The problem at this site is to grip a surface that mixes a few hydrophobic side chains with amides, charges and a proline-containing loop. A binder has to cover the nonpolar parts while offering partners to the polar groups it shields from water. The target is the protein component of ribonuclease P from Lentisphaerota, and the binder is a nanobody (VHH).

Target sequence: MVLHCRMSETRTRYRRGRNPAFGKSARLTCQKNLQLVKSQGQKRSGRLCLVLVLKTPPDQQRRVAFLISRRYALSAVLRNRARRLFREAFRQLYAQLPPLWLLMIPRQRMKHCKLPELLEELRGLLADELSRHSS

Starting nanobody: QVQLQESGGGLVQAGGSLRLSCAASGRTDGIIWMGWFRQAPGTEREFVAAILLKYGIPYYADSVKGRFTISIDKAKNTVYLQMNSLKPEDTAVYYCAADRPISKSTTKRYWGQGTQVTVSS

The two are predicted to dock like this:
């Protein structure tokens, strides 16, 4: 029997029966897990986004969450675009990352960026993790 | 400055059970999680289970879910791993681990010396 925090025990576990290649198995859910990243994660700021990196994840998995609020954009179209950019960027970096939990938060400039720019910034913000795992 | 002491390893037949213990001492305030890894000869050390000390939330590797249970006695700073339905594949040295922040940006992982678990068929 696997115990998860309250958020992951409710909707995500029951509703996410889709292909887990990137989605379900790489998602960071549950408010207590998100709070752990917020309190213990290393904050790294870029021009396009902010990431919080928990380098010692308790489940030893690569997981990501996106925090995309109305403060970033009132438009759902813009929020969904940011989510798609983050998801695709994480997908491209996934095989190169060691176990870690990431929280990704867009900054206003991200409204105008395209995927290659976001990837370049994320590779810089995660350089330590990417170089260690590549060996 | 965290010391971890494992106990409870041994020899058991397939299908049997063992309970590992890991007592933490020293600078135990601020430990984020404690848990277990294992290493069989010729393999890399692999994650088994961990528990968040503050909330008691457990995490398991897929290979042990449903068979192993991790728990914490906060008063004793001791974590337990109950291993049921043991298989020969579970044979390994089991290491206790704890992650503790040592600065704002740095977390250190502390390791015990390991305890041998051997599951015979």
């Amino acid at each position: 029997m696997v115990l998860h925090c309250r958020m992951s025990e409710t909707r995500t576990r029951y509703r996410r029966g889709r292909n887990p290649a990137f989605g379900k198995s790489a998602r960071l859910t549950c408010q207590k897990n998100l709070q752990l990243v917020k309190s213990q994660g290393q904050k790294r700021s870029g021009r396009l986004c902010l990431v919080l990196v928990l380098k010692t994840p308790p489940d030893q998995q690569r997981r990501v969450a996106f925090l995309i609020s109305r403060r970033y954009a009132l438009s759902a179209v813009l929020r969904n675009r940011a989510r798609r950019l983050f998801r695709e960027a994480f997908r491209q970096l996934y095989a190169q990352l060691p176990p870690l939990w990431l929280l990704m938060i867009p900054r206003q400039r991200m409204k105008h960026c395209k995927l290659p720019e976001l990837l370049e910034e994320l590779r810089g913000l995660l350089a330590d993790e990417l170089s260690r795992h590549s060996s | 400055q965290v010391q971890l002491q494992e106990s409870g390893g041994g020899l058991v037949q397939a299908g049997g059970s063992l309970r590992l213990s890991c007592a933490a001492s020293g600078r135990t305030d601020g430990i984020i999680w404690m848990g277990w890894f294992r290493q069989a000869p010729g393999t890399e050390r692999e994650f088994v289970a961990a528990i968040l000390l503050k909330y008691g939330i457990p995490y398991y590797a897929d290979s042990v879910k449903g068979r192993f249970t991790i728990s914490i006695d906060k008063a004793k700073n001791t974590v337990y791993l109950q291993m049921n339905s043991l298989k020969p594949e579970d044979t390994a040295v089991y290491y206790c681990a704890a992650d503790r922040p040592i600065s704002k940006s740095t977390t250190k992982r502390y390791w015990g010396q390991g305890t041998q678990v051997t599951v015979s068929s």

Every structure and every verdict on binding here comes from computation, not measurement. Residues are numbered sequentially along each chain rather than by an antibody scheme, and each mutation is made in the nanobody, on the best design so far.

Y59→D, in CDR2, is predicted to be harmful. It trades an aromatic ring for a short, charged side chain, but neither this design nor the starting one is placed reliably on the target, so contacts cannot explain the difference. Y59 stays.

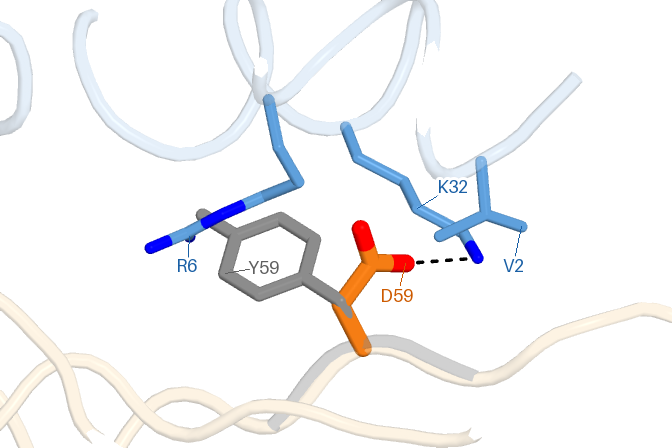
Y59→D near target V2, R6 and K32, with the old binder laid onto the new pose, the old side chain gray, the new one orange and target residues blue. Throughout, dashed lines are the polar contacts of just the one model drawn; some don't hold up in repeat predictions, and the text doesn't count them.

T107→Q, in CDR3, is predicted to strengthen binding greatly. The nanobody now takes a well-defined position, in which Q107 hydrogen-bonds to the backbone of target Q40. Glutamine carries its polar group farther out than threonine does, which may bring that backbone within reach. This becomes the best design so far.

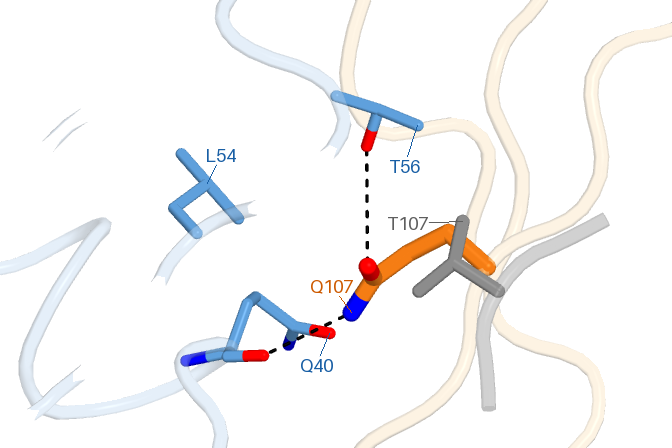
T107→Q beside target Q40, L54 and T56.

L52→P, in CDR2, underperforms badly in silico. The leucine rests against target L36 and P58, whereas the proline design has no dependable binding geometry. Proline probably both withdraws hydrophobic contact and constrains the CDR2 backbone, and it is discarded.

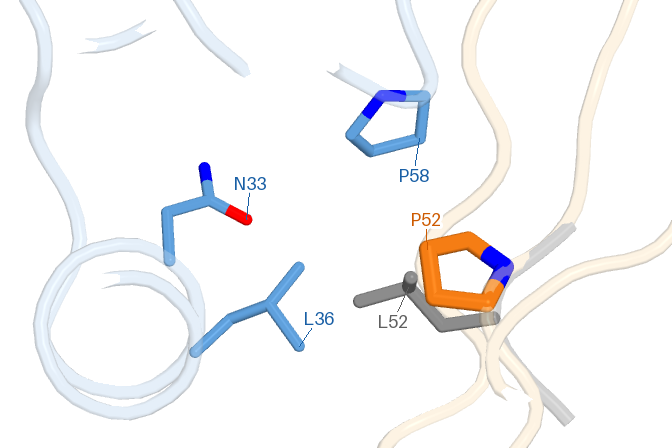
L52→P laid onto the earlier design's pose, with target N33, L36 and P58.

S105→D, in CDR3, is predicted to be harmless but brings no gain. Serine and aspartate both lie against target Q42, so the added charge appears to find nothing new to do. S105 is retained.

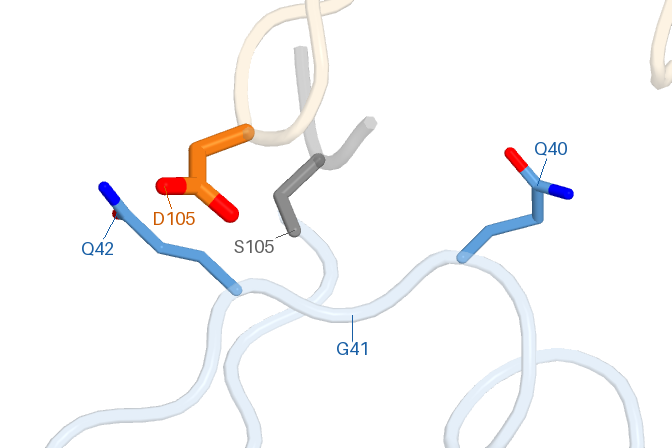
S105→D next to target Q40, G41 and Q42.

For Y59→W, the predicted effect is strongly negative. In the best design so far, the tyrosine touches target M7, N33, P58, D59 and W101 and hydrogen-bonds to N33. With tryptophan the complex is no longer modelled reliably. The larger ring lacks the hydroxyl and may not fit these close surroundings, so aromatic character alone seems insufficient.

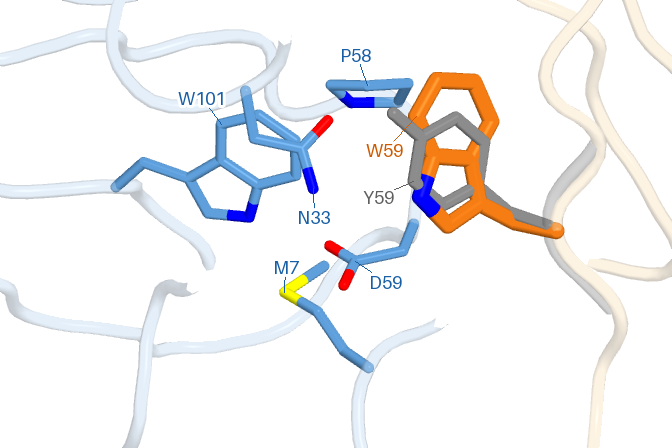
Y59→W laid onto the earlier design's pose, among target M7, N33, P58, D59 and W101.

W33→S, in CDR1, is predicted to weaken binding. Tryptophan hydrogen-bonds to the backbone of target T56 and leans on target P58, while serine makes no consistent contact. Binder D99 also loses its hold on T56. New contacts from binder F47 to target P58 and from binder Q107 to target Q40 apparently do not compensate.

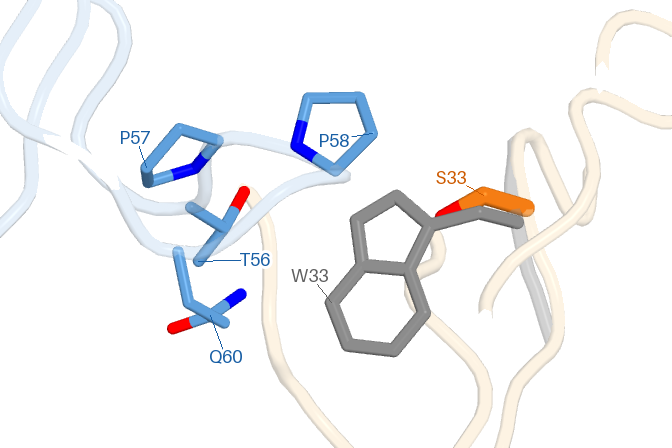
W33→S facing target T56, P57, P58 and Q60.

I32→V, in CDR1, leaves predicted binding about the same. Valine is one carbon smaller but still meets target L36 and Q40, which suggests that either branched side chain suffices. Binder D62 gains a contact with target E9 without evident benefit, and I32 stays.

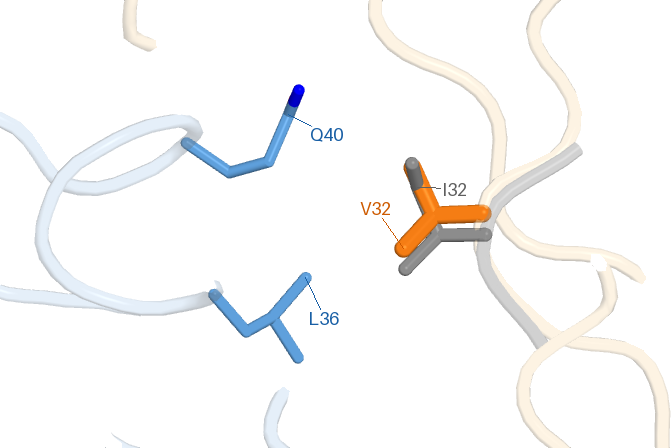
I32→V with target L36 and Q40.

D99→E, in CDR3, underperforms in silico. Both acids touch and hydrogen-bond to target T56, but with glutamate, binder W33 loses its bond to the T56 backbone. The longer side chain may disturb the tryptophan, at a cost that a new bond from binder S105 to the backbone of target G41 does not repay.

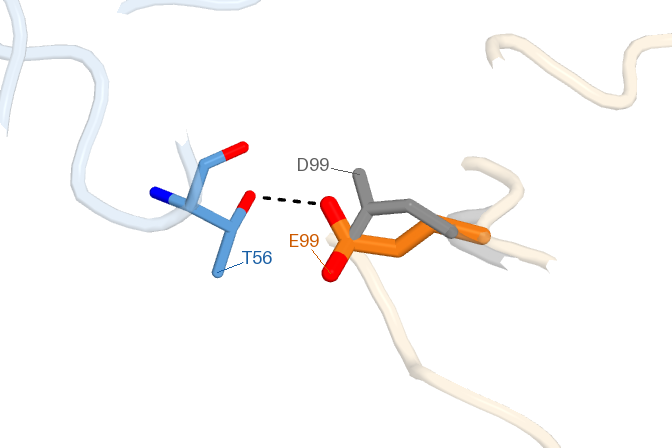
D99→E beside target T56.

The predicted effect of W33→V is negative. Valine keeps the contact with target P58, but its side chain cannot hydrogen-bond to the backbone of target T56. Binder L52 also parts from P58, and binder D99 from T56, suggesting that the tryptophan helps seat its neighbours against this loop.

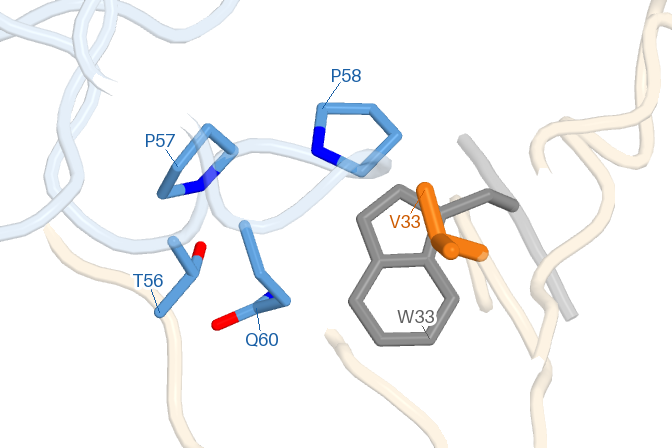
W33→V near target T56, P57, P58 and Q60.

Y55→R, in CDR2, is predicted to be very harmful. Tyrosine lies against target K32, and with arginine the nanobody's placement becomes uncertain. An aromatic ring suits both the hydrocarbon stem and the charge of a lysine, whereas another positive side chain plausibly repels it.

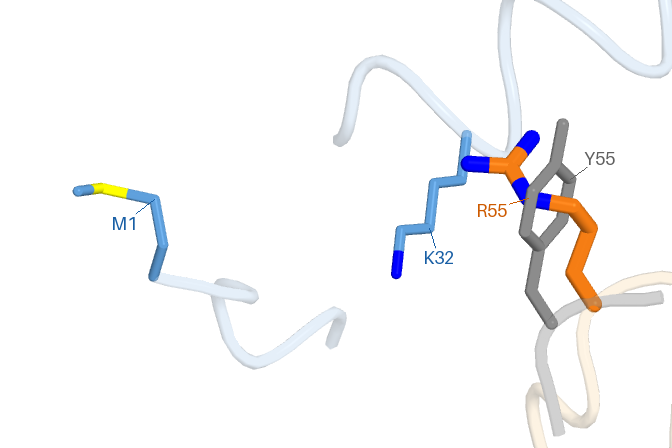
Y55→R with target M1 and K32.

Q107→L is predicted to weaken binding sharply. Leucine's side chain cannot make glutamine's hydrogen bond to the backbone of target Q40, and the well-defined complex disappears. Since threonine also fares poorly here, the position seems to need length and polarity together.

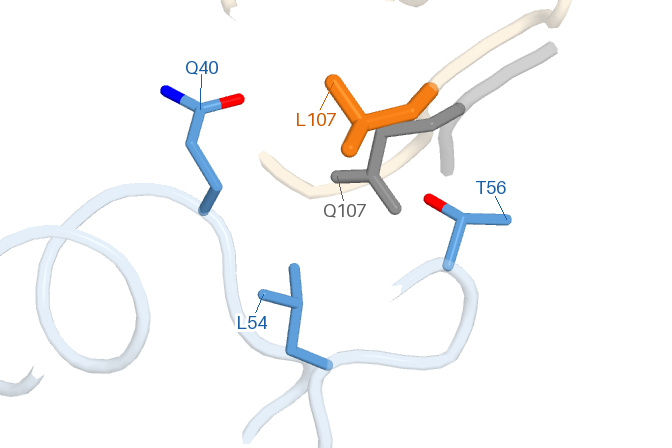
Q107→L near target Q40, L54 and T56.

S105→G outperforms the best design so far in silico. Serine sits against target Q42, while glycine only grazes target Q40, G41 and Q42, so the contacts do not explain the gain. Glycine may let CDR3 adopt a backbone shape less accessible to serine or aspartate. The mutation is carried forward alongside Q107.

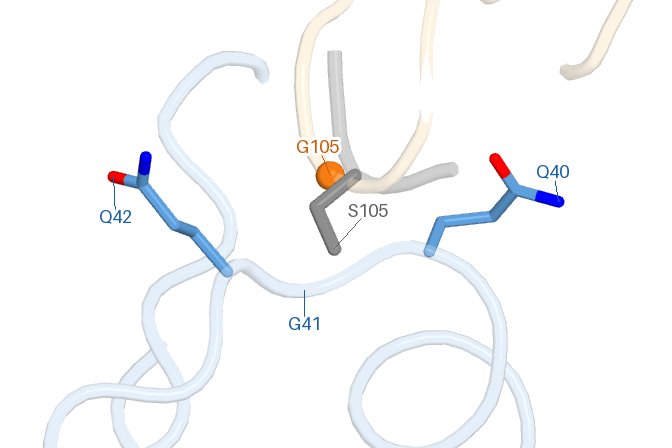
S105→G beside target Q40, G41 and Q42.

With W33→L, the design underperforms by a wide margin in silico. Leucine touches target P58 but gives up the bond to the backbone of target T56. Binder L52 and D99 lose their packing against P58 and T56 respectively, and binder R109 loses its hydrogen bond to target Q60. As with valine, hydrophobicity seems a poor substitute for the flat indole and its NH donor.

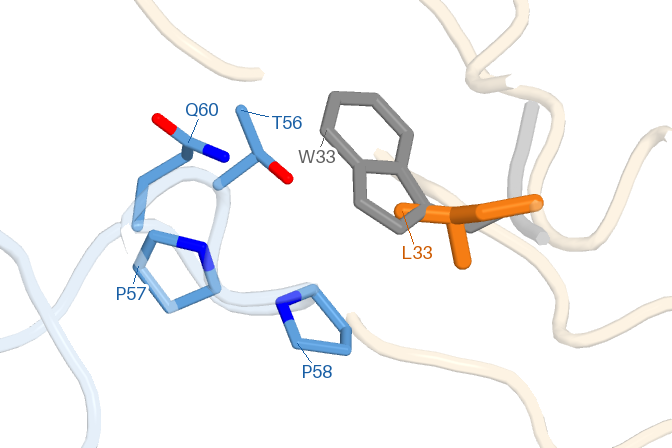
W33→L with target T56, P57, P58 and Q60.

L52→W has a strongly negative predicted effect. Leucine spans target L36 and P58, whereas tryptophan meets target K32 and L36, keeping to the helix and leaving the loop. Together with the proline result, this suggests that the space between helix and loop suits a side chain of leucine's size and shape.

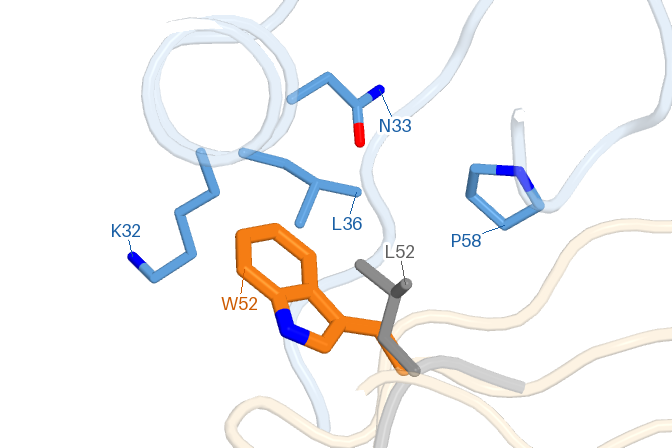
L52→W among target K32, N33, L36 and P58.

D99→V is predicted to be helpful. Valine gives up aspartate's hydrogen bond to target T56 but stays in contact with it, while binder W33 now reaches target P57 and binder Q107 settles against T56. A compact, neutral side chain may let these neighbours close in and avoid the cost of stripping water from a carboxylate, which either acid would pay. This is now the best design so far.

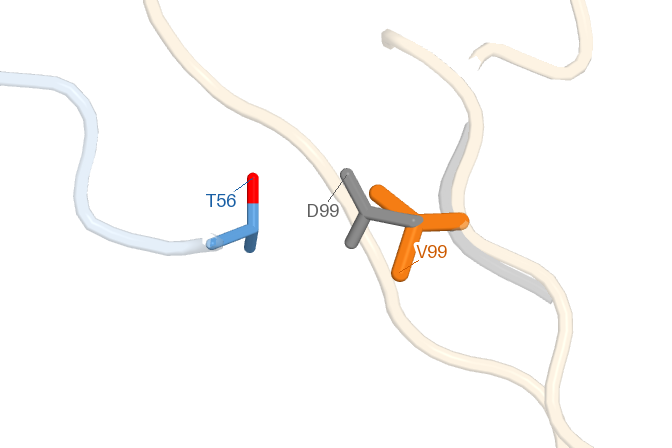
D99→V next to target T56.

P58→M, in the binder's CDR2, is neutral in silico. The proline has no lasting contact with the target, and methionine only brushes target V2 and C5. Binder F47 gains a contact with target P58, and binder L52 with target L36, but predicted binding hardly moves and the mutation is not kept.

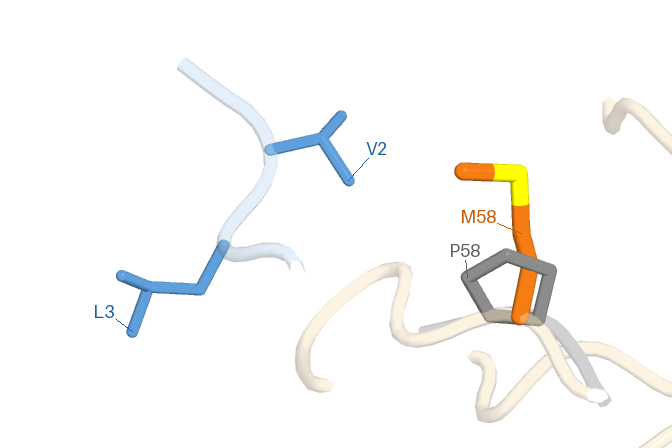
Binder P58→M near target V2 and L3.

The best design overall is T107→Q + S105→G + D99→V, which far outperforms the starting nanobody in silico and has a confidently modelled interface.

Final nanobody: QVQLQESGGGLVQAGGSLRLSCAASGRTDGIIWMGWFRQAPGTEREFVAAILLKYGIPYYADSVKGRFTISIDKAKNTVYLQMNSLKPEDTAVYYCAAVRPISKGTQKRYWGQGTQVTVSS

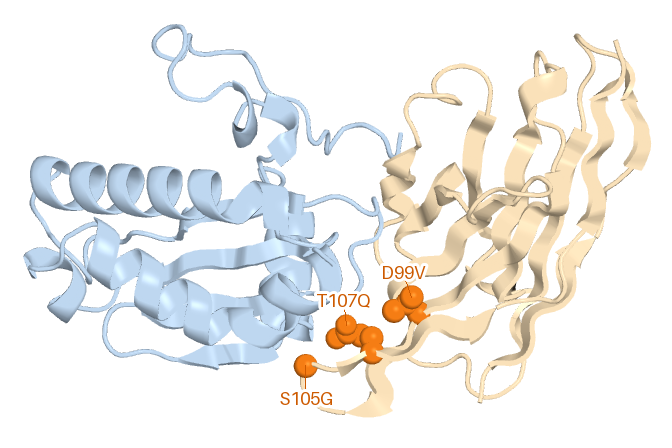
The whole final complex, with the target pale blue, the binder pale orange and the side chains that differ from the start as orange spheres.

The predictions favor a binder that surrounds the target loop from T56 to Q60 while also holding the helix that carries K32, N33, L36 and Q40. On the binder, that means tryptophan at 33 to cover the loop's prolines and bond to its backbone, leucine at 52 against target P58, tyrosine at 55 against target K32, and tyrosine at 59 to link target N33 with the loop. In CDR3 they favor glutamine at 107 to reach the backbone of target Q40, a compact nonpolar valine at 99, and glycine at 105. Binder F37, F47 and R109 add contacts around target Q60, though no mutation tests them.

Binder positions 32 and 58 tolerate the substitutions tried, without gain. The predictions disfavor smaller replacements for W33, proline or tryptophan at 52, arginine at 55, aspartate or tryptophan at 59, an acid at 99, and threonine or leucine at 107. Overall, they favor keeping the hydrogen bonds to the target's backbone and fitting side chains closely around them, rather than simply adding bulk or charge.